An aspartate flanked by lysines is the most distinctive feature of the binding site considered here, on the bacterial toxin RelE, whose exposed hydrophobic patches lie between charged side chains. The binder is a nanobody, a single antibody domain that reaches its target through three loops, CDR1 to CDR3. Complex structures and binding outcomes alike were computed, not measured, so whether any design really binds is unknown. Residues are numbered sequentially along each chain shown.

Target, RelE: MSYKVITLSYFDKQAKRLVKKYPSLKQELISLIESLQNNPTQGVGIGNNCFKIRIAIASKGKGKRGGARIISHVHIDKEKVYLLSMYDKAEQENISDLQIKALLNLIH

Starting nanobody: QVQLVETGGGLVQPGGSLRLSCTASGFISGLFESTWYRQAPGKQRELVAVINYSGTRINYTDSVRGRFTISRDNTKNMVYLQMNSLKPEDTAVYYCNVNGYDSWGQGTQVTVSS

Backbone model:
Amino acid sequence: MSYKVITLSYFDKQAKRLVKKYPSLKQELISLIESLQNNPTQGVGIGNNCFKIRIAIASKGKGKRGGARIISHVHIDKEKVYLLSMYDKAEQENISDLQIKALLNLIH
Amino acid sequence: QVQLVETGGGLVQPGGSLRLSCTASGFISGLFESTWYRQAPGKQRELVAVINYSGTRINYTDSVRGRFTISRDNTKNMVYLQMNSLKPEDTAVYYCNVNGYDSWGQGTQVTVSS
């Protein structure tokens, strides 16, 4: 069974801005979306079935450590992966637990 | 929210052809896998064809294989279904869907009758 990858409008807005700023992120997003269907728990677990996934920004030349972050939520029972947020690590070090909870409330 | 618009349906005779088009609103929606479904009266909606972003993974349900061709133009954010050698059994409302979104458009009616 493959997982359905779903995005929130908050994620879509962030992703649109970042892809326009760093066009190389487009292919990284396409690849990630396709891989999550079969491997939904990628990245580092951060609680609440959420994961932090690192994505390189090739035009910055820094690899995945200095690139973008995607916050996901895996709903095992529904076989869905929600993409909650995407941010450039240079602009935002982390995402708060409060913000994650707010985004999770949009799913329910 | 992503809005889906299907066009290109119509009435054709058996053996005829139609080309369906699908647009989805939103910048990110175009990055997802796209799927055509159909629903005949009184039946469950069924998968017809699927295509990933790059066009390298394409699949069809057996009843349309060899007659229908799914394709996409990523510069226009359009997905197409070329339907050839149409049969009365192909009569249905056709819907496109973008993986990543749980919404449906109004669909486009395809009617194949003599």
């Amino acid at each position: 069974m493959s997982y359905k990858v779903i995005t929130l409008s908050y994620f879509d807005k962030q992703a649109k801005r970042l892809v326009k700023k760093y066009p190389s992120l487009k292919q990284e997003l396409i690849s990630l979306i396709e891989s999550l269907q079969n491997n939904p728990t990628q990245g580092v677990g951060i609680g609440n079935n959420c994961f932090k996934i690192r994505i390189a920004i090739a035009s910055k030349g820094k690899g995945k450590r200095g690139g973008a972050r995607i916050i996901s939520h895996v709903h095992i029972d529904k076989e869905k992966v929600y993409l909650l947020s995407m941010y450039d690590k240079a602009e935002q070090e982390n995402i708060s637990d409060l913000q994650i909870k707010a985004l999770l409330n949009l799913i329910h | 929210q992503v809005q889906l618009v299907e066009t290109g349906g119509g009435l054709v005779q058996p053996g005829g052809s139609l080309r369906l088009s699908c647009t989805a609103s939103g910048f990110i929606s175009g990055l997802f896998e796209s799927t055509w479904y159909r629903q005949a009266p009184g039946k469950q909606r069924e998968l017809v064809a699927v295509i990933n972003y790059s066009g390298t993974r394409i699949n069809y349900t057996d009843s349309v294989r060899g007659r229908f061709t799914i394709s996409r133009d990523n510069t226009k954010n359009m997905v197409y279904l070329q339907m050839n050698s149409l049969k009365p059994e192909d009569t249905a409302v056709y819907y496109c869907n973008v993986n990543g979104y749980d919404s449906w458009g109004q669909g486009t009616q395809v009617t194949v009758s003599s």

The aspartate is target Asp12, on a helix with Phe11, Ala15, Lys16, Val19 and Lys20. A second helical stretch supplies Lys26, Leu29, Ile30, Ile33 and Glu34, and a strand supplies Lys4 to Thr7. In the starting model, binder CDR1 lay across the hydrophobic surface: Phe27 against Lys16 and Val19, Ile28 against Asp12 and Ala15, Leu31 against Lys26, Leu29 and Ile30, and Phe32 against Val5, Thr7 and Ile33. Tyr53 in CDR2 hydrogen-bonded to Lys26 and packed on Ile30. In CDR3, Gly100 paired with Val5 backbone to backbone, and Tyr101 hydrogen-bonded to Thr7 and Asp12. This design was the first current lead.

The first variant combined two mutations, Asn52 to Asp in CDR2 and Tyr101 to Gly in CDR3. The modelled interface deteriorated, and the starting design remained the current lead. Asn52 had sat at the edge of target Glu34, while Tyr101 had made its two hydrogen bonds; the variant had no reliable predicted placement. A negative charge near Glu34 may have been unfavourable, though the two mutations were not separated.

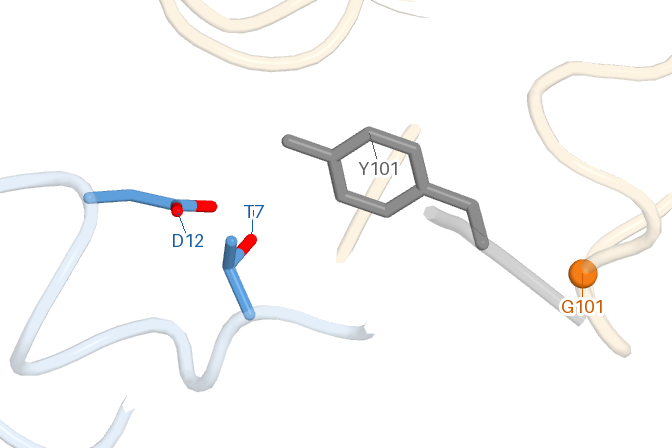
Tyr101 to Gly in close-up, with the old side chain gray, the new residue orange and target residues Thr7 and Asp12 blue. The close-ups each come from a single predicted structure, whose polar contacts are dashed; a bond that most other predictions lack is treated as absent in the text.

Three mutations were then made together: Ile28 to Asn in CDR1, and Gly100 to Lys and Asp102 to Ser in CDR3. The modelled interaction became far weaker, and the current lead was kept. Ile28 had packed on Asp12 and Ala15, Gly100 had paired with the Val5 backbone, and Asp102 had only skirted Lys4. No dependable pose remained to show what replaced these contacts. Exchanging a hydrophobic side chain for polar Asn may have contributed, but the share of each mutation is unknown.

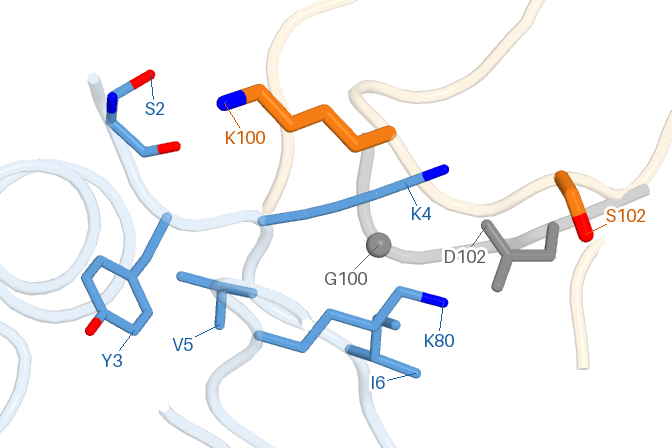
Gly100 to Lys and Asp102 to Ser, laid onto the earlier design's pose, near target residues Ser2, Tyr3, Lys4, Val5, Ile6 and Lys80.

Another variant paired Ile28 to Arg with Phe32 to Asn, both in CDR1. The modelled interface deteriorated sharply, so the current lead stood. Ile28 had covered Asp12 and Ala15, and Phe32 had filled the space beside Val5, Thr7 and Ile33. Both replacements were polar, which probably suited these largely hydrophobic contacts poorly; which one did more harm cannot be told.

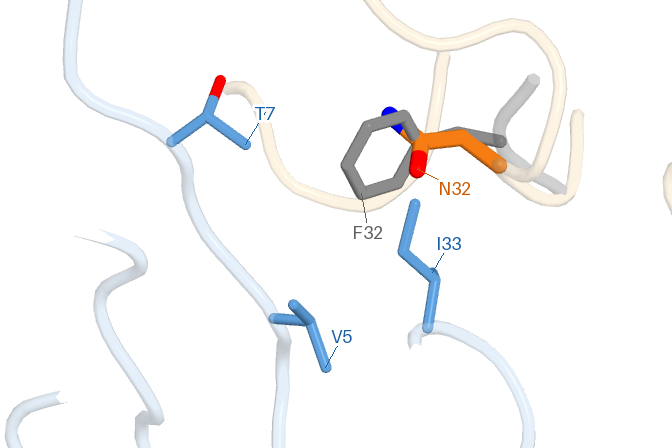
Phe32 to Asn, laid onto the earlier design's pose, beside target residues Val5, Thr7 and Ile33.

Tyr53 to Glu in CDR2 was tested with Asp102 to Trp in CDR3. The modelled interaction weakened greatly, and the current lead did not change. Tyr53 had hydrogen-bonded to Lys26 and packed on Ile30, whereas Asp102 had made only slight contact with Lys4. Glu could in principle attract Lys26, but it lacks the aromatic surface that lay on Ile30, a possible reason for the loss. The bulky Trp may equally have been at fault.

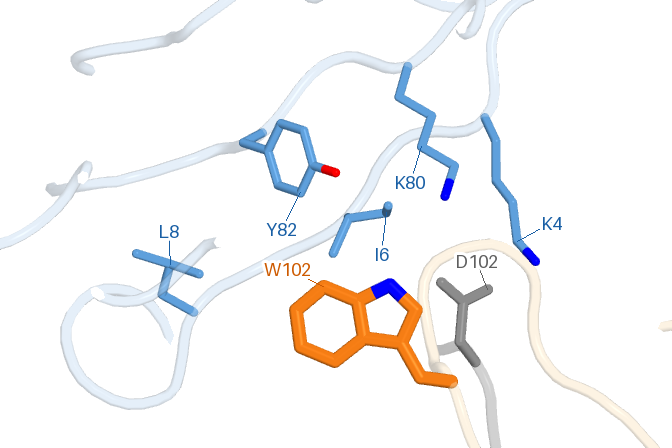
Asp102 to Trp in close-up, with target residues Lys4, Ile6, Leu8, Lys80 and Tyr82.

The next variant carried Ile28 to Leu, Asn52 to Gln and Asp102 to Pro. Its modelled interface was much worse, leaving the current lead in place. Leu is as hydrophobic as the Ile that had packed on Asp12 and Ala15, while Asn52 and Asp102 had only grazed Glu34 and Lys4. The lost contacts therefore do not explain so large a drop, and the mutations were not tested apart.

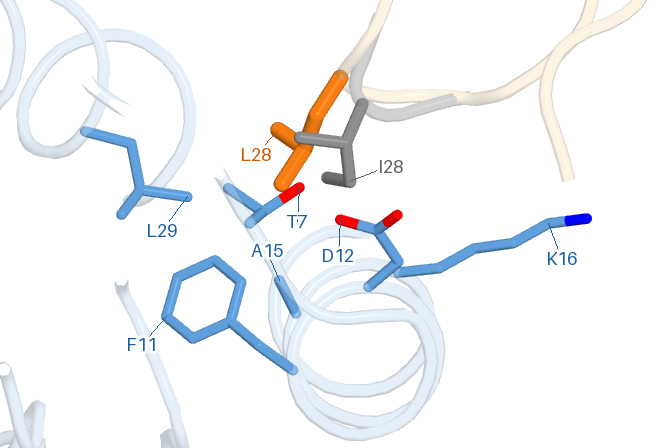
Ile28 to Leu in close-up, with target residues Thr7, Phe11, Asp12, Ala15, Lys16 and Leu29.

Phe27 to Tyr and Glu33 to Pro in CDR1 were combined with Asn99 to Gln in CDR3. The modelled interface improved, and this variant became the current lead. Tyr27 kept the contacts with Lys16 and Val19 and added Lys20. Pro33 still made only slight contact, now with Ile33 as well as Gln37. Gln99 packed on Lys4 and hydrogen-bonded to Gln37, where Asn99 had made only loose contacts. The backbone pairing of Gly100 with Val5 was lost. The longer Gln side chain may have helped, but the gain belongs to the three mutations jointly.

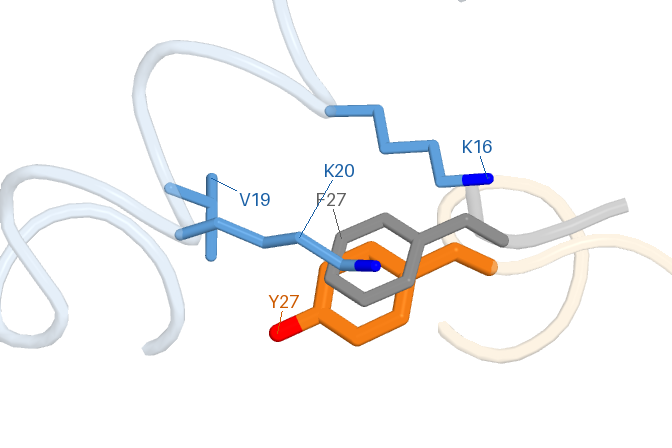
Phe27 to Tyr in close-up, with target residues Lys16, Val19 and Lys20.

Tyr27 to Gln was made alone. The modelled interaction became far weaker, and the current lead was retained. Tyr27 had packed on Lys16, Val19 and Lys20; with Gln, the predicted pose was no longer trustworthy. Because this was a single mutation, the loss can be assigned to position 27, where the missing aromatic ring is the likeliest reason.

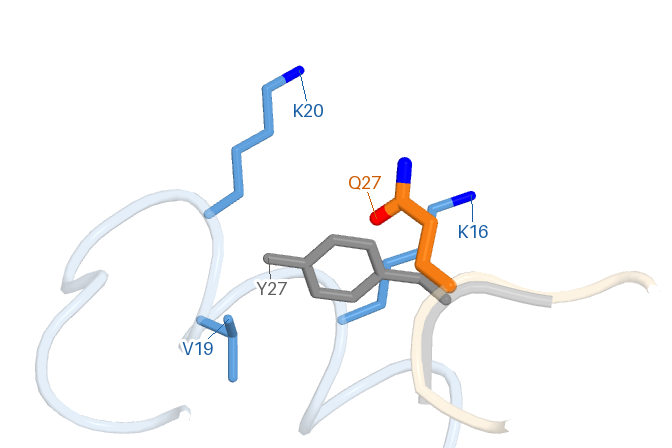
Tyr27 to Gln in close-up, with target residues Lys16, Val19 and Lys20.

Phe32 to Leu was also a single mutation. The modelled interface improved, making this variant the current lead. Leu32 kept all three contacts of Phe32, with Val5, Thr7 and Ile33. Elsewhere, Ile28 gained packing on Phe11 and Ser54 gained a hydrogen bond to Glu34, while Leu31 lost Lys26. The smaller hydrophobic side chain may have allowed a better overall fit.

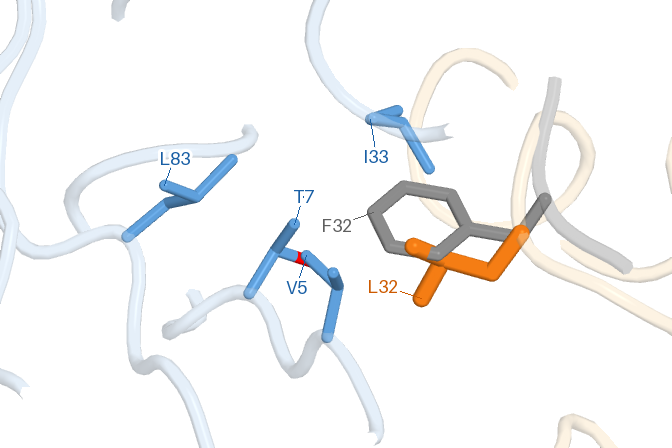
Phe32 to Leu in close-up, with target residues Val5, Thr7, Ile33 and Leu83.

Tyr27 to Glu, Leu31 to Met and Gly100 to Phe were introduced together. The modelled interface deteriorated sharply, and the current lead held. Tyr27 had packed on Lys16, Val19 and Lys20, Leu31 on Leu29 and Ile30, and Gly100 had only brushed Lys4, Ile6 and Lys80. Glu carries a charge that could attract the lysines but has no ring, so losing the aromatic contact may again have mattered. The other two mutations cannot be excluded.

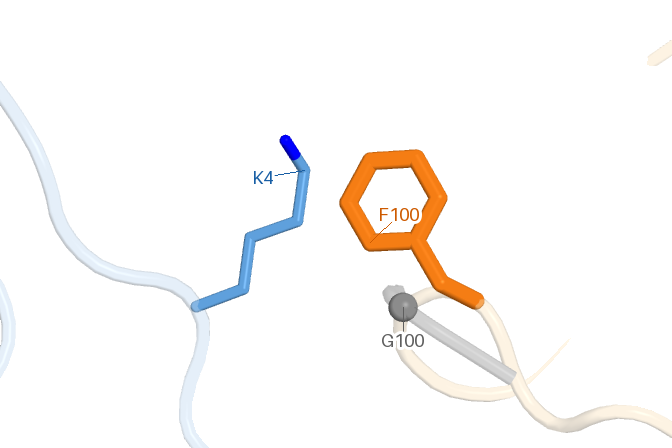
Gly100 to Phe, laid onto the earlier design's pose, near target residue Lys4.

A further variant joined Ser29 to Val in CDR1 with Tyr101 to Phe in CDR3. The modelled interaction was much weaker, so the current lead was unchanged. Ser29 had made slight contact with Thr7 and Asp12. Tyr101 had packed on Ile6 and hydrogen-bonded to both the backbone and the side chain of Thr7. Phe lacks the hydroxyl needed for those bonds, but the pairing leaves open whether their loss drove the result.

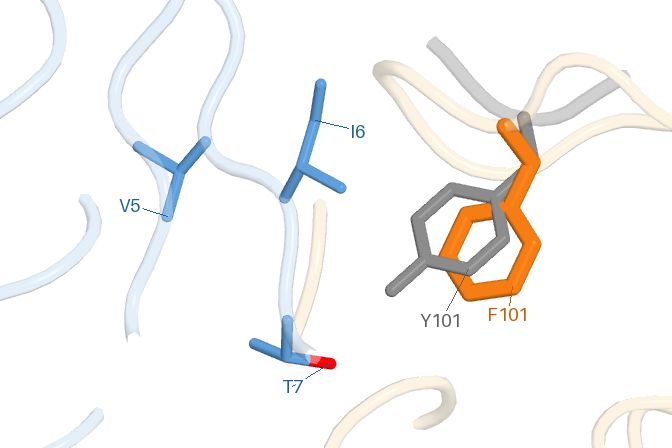
Tyr101 to Phe in close-up, with target residues Val5, Ile6 and Thr7.

Leu32 to His and Pro33 to Leu changed neighbouring CDR1 positions. The modelled interface became far worse, and the current lead stayed. Leu32 had packed on Val5, Thr7 and Ile33, while Pro33 had only touched the edge of Gln37. His is more polar than Leu and may have suited the hydrophobic contact less well, although Leu33 could have contributed.

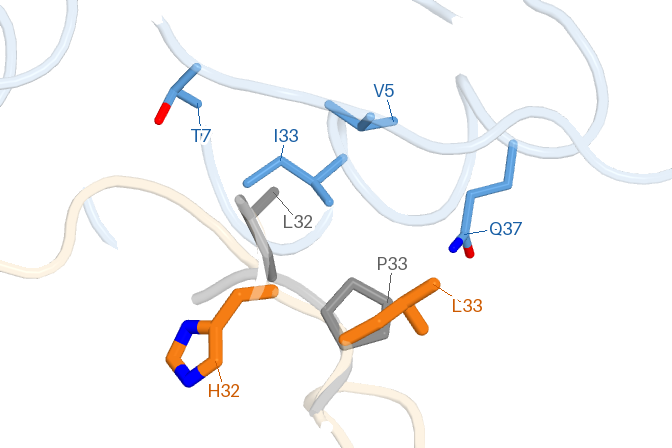
Leu32 to His and Pro33 to Leu, laid onto the earlier design's pose, with target residues Val5, Thr7, Ile33 and Gln37.

Arg57 to Gln in CDR2 was paired with Tyr101 to Asn in CDR3. The modelled interaction got stronger, and the variant became the current lead. Arg57 had only loose contacts with Ser2, Gln37 and Asn38; Gln57 hydrogen-bonded to Gln37. Asn101 made no steady contact, so the packing and hydrogen bonds of Tyr101 were evidently dispensable in this setting. Ile28 also gained Leu29, and the Gln99 side chain gained a hydrogen bond to the Val5 backbone. These new contacts may have outweighed those lost, but the two mutations share the credit.

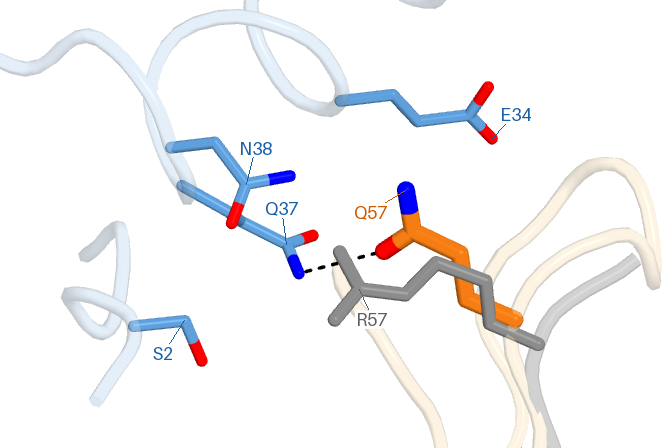
Arg57 to Gln in close-up, with target residues Ser2, Glu34, Gln37 and Asn38.

Gly30 to Ser, a single CDR1 mutation, left the modelled interface essentially unchanged, and the current lead was kept. Neither Gly30 nor Ser30 made a steady contact with the target, which is consistent with the neutral outcome.

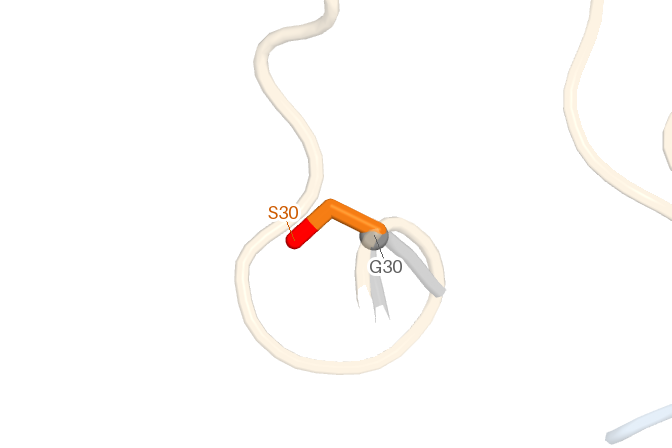
Gly30 to Ser in close-up, with no target residue near enough to be drawn.

Thr56 to Ile was tested alone in CDR2. The modelled interaction got weaker, and the current lead remained. Thr56 had lightly touched Glu34; Ile56 made no steady contact, and the hydrogen bond from nearby Gln57 to Gln37 disappeared. A hydrophobic side chain may simply have been a poor neighbour for charged Glu34.

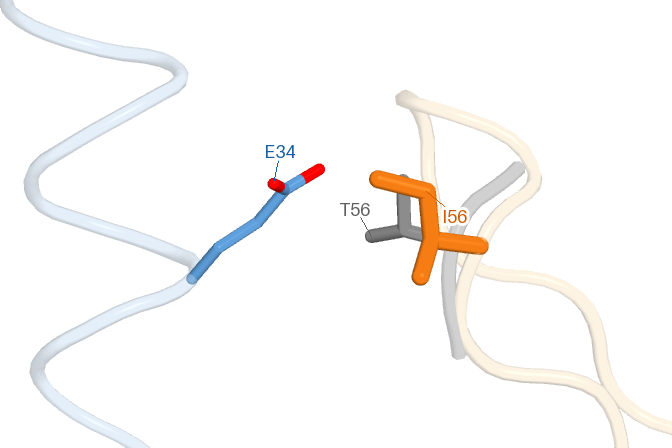
Thr56 to Ile in close-up, with target residue Glu34.

Ser34 to Thr in CDR1 and Asp102 to Asn in CDR3 were combined. The modelled interface improved, and this variant became the current lead. None of the old or new residues made a steady target contact, so the contacts do not explain the gain, nor can it be assigned to either mutation.

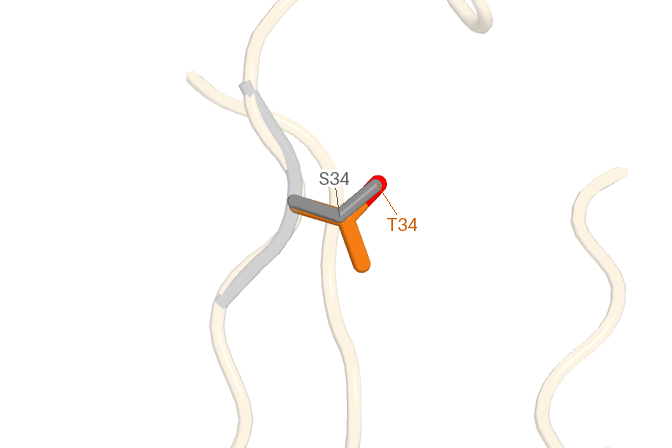
Ser34 to Thr in close-up, with no target residue near enough to be drawn.

Leu31 to Tyr, made alone in CDR1, brought no meaningful change in the modelled interface, and the current lead was retained. Tyr31 kept Leu29 and Ile30 and added Lys26. Tyr53 also gained a hydrogen bond to Lys26 and, through its backbone, one to Glu34. These extra contacts gave no predicted benefit, and the model does not show why.

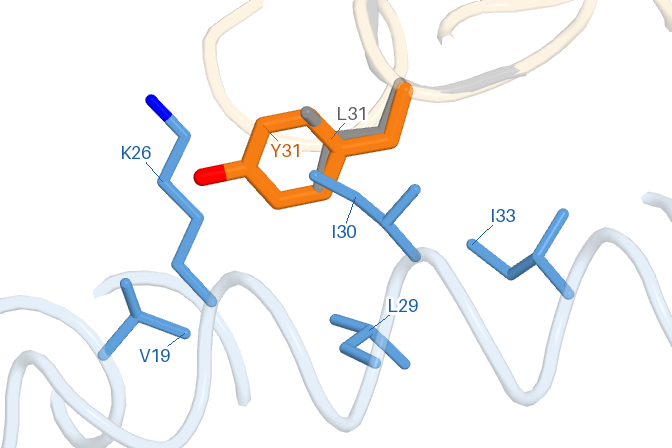
Leu31 to Tyr in close-up, with target residues Val19, Lys26, Leu29, Ile30 and Ile33.

Ile28 to Trp and Leu32 to Asn were made together. The modelled interface deteriorated sharply, and the current lead stood. Ile28 had by then packed on Phe11, Asp12, Ala15, Lys16 and Leu29, and Leu32 on Val5, Thr7 and Ile33. Trp is much larger than Ile and may not have fitted, but polar Asn at position 32 is an equally plausible cause.

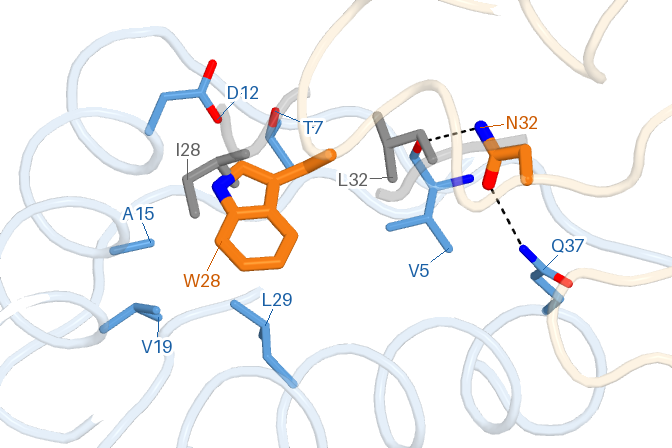
Ile28 to Trp and Leu32 to Asn in close-up, with target residues Val5, Thr7, Asp12, Ala15, Val19, Leu29 and Gln37.

The same two positions were both changed to Tyr: Ile28 to Tyr and Leu32 to Tyr. The modelled interaction again became far weaker, without displacing the current lead. The contacts at risk were those just described, and no confident arrangement replaced them. Two larger side chains, each with a polar hydroxyl, may have been hard to accommodate; their effects were not separated.

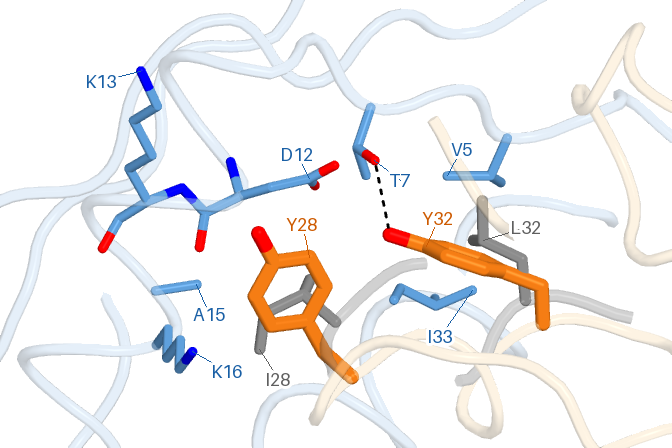
Ile28 to Tyr and Leu32 to Tyr in close-up, with target residues Val5, Thr7, Asp12, Lys13, Ala15, Lys16 and Ile33.

Ile28 to Leu was combined with Thr56 to Tyr in CDR2. The modelled interface was much worse, and the current lead was not replaced. Ile28 had made its five packing contacts, and Thr56 a slight one with Glu34. Leu differs from Ile mainly in shape, so a demanding fit at position 28 is possible, but Tyr56 may have caused some or all of the loss.

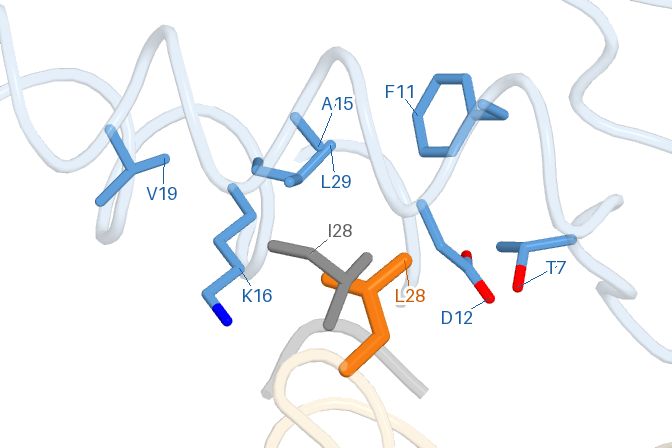
Ile28 to Leu in close-up, with target residues Thr7, Phe11, Asp12, Ala15, Lys16, Val19 and Leu29.

The overall best design was therefore the variant that introduced Thr34 and Asn102. Relative to the start it carried Tyr27, Leu32, Pro33, Thr34, Gln57, Gln99, Asn101 and Asn102, and its modelled interface was far better.

Final nanobody: QVQLVETGGGLVQPGGSLRLSCTASGYISGLLPTTWYRQAPGKQRELVAVINYSGTQINYTDSVRGRFTISRDNTKNMVYLQMNSLKPEDTAVYYCNVQGNNSWGQGTQVTVSS

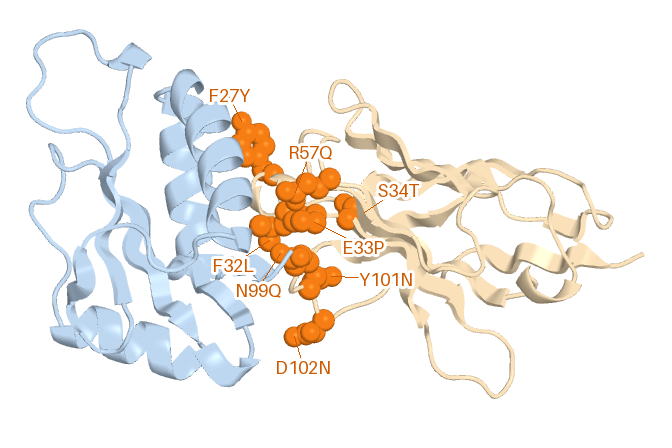
The whole final complex, with the target pale blue, the binder pale orange and the side chains that differ from the start shown as orange spheres.

For this site, the predictions favored a hydrophobic CDR1 surface with an aromatic edge. Position 27 called for an aromatic ring against Lys16, Val19 and Lys20; Gln failed there on its own. Position 32 favored Leu against Val5, Thr7 and Ile33, an improvement over Phe seen in isolation, while Asn, His and Tyr appeared only in losing combinations. Ile was the safest choice at position 28: every replacement tried coincided with a sharp loss, though always alongside other mutations. Position 31 accepted Leu or Tyr against Leu29 and Ile30.

In CDR2, the final model placed Tyr53 on Ile30, with Asn52 and Ser54 hydrogen-bonded to Glu34. Polar, uncharged side chains seem suitable near that acid, whereas Ile at position 56 was unfavourable by itself. In CDR3, Gln99 packed on Lys4 and hydrogen-bonded to the Val5 backbone, while position 101 needed no direct contact. Replacing Gly100 with Lys or Phe is best treated with caution, since both were tested only in losing combinations. Above all, the predictions advise against polar replacements in the hydrophobic core of CDR1, and against assuming that more contacts mean a better interface.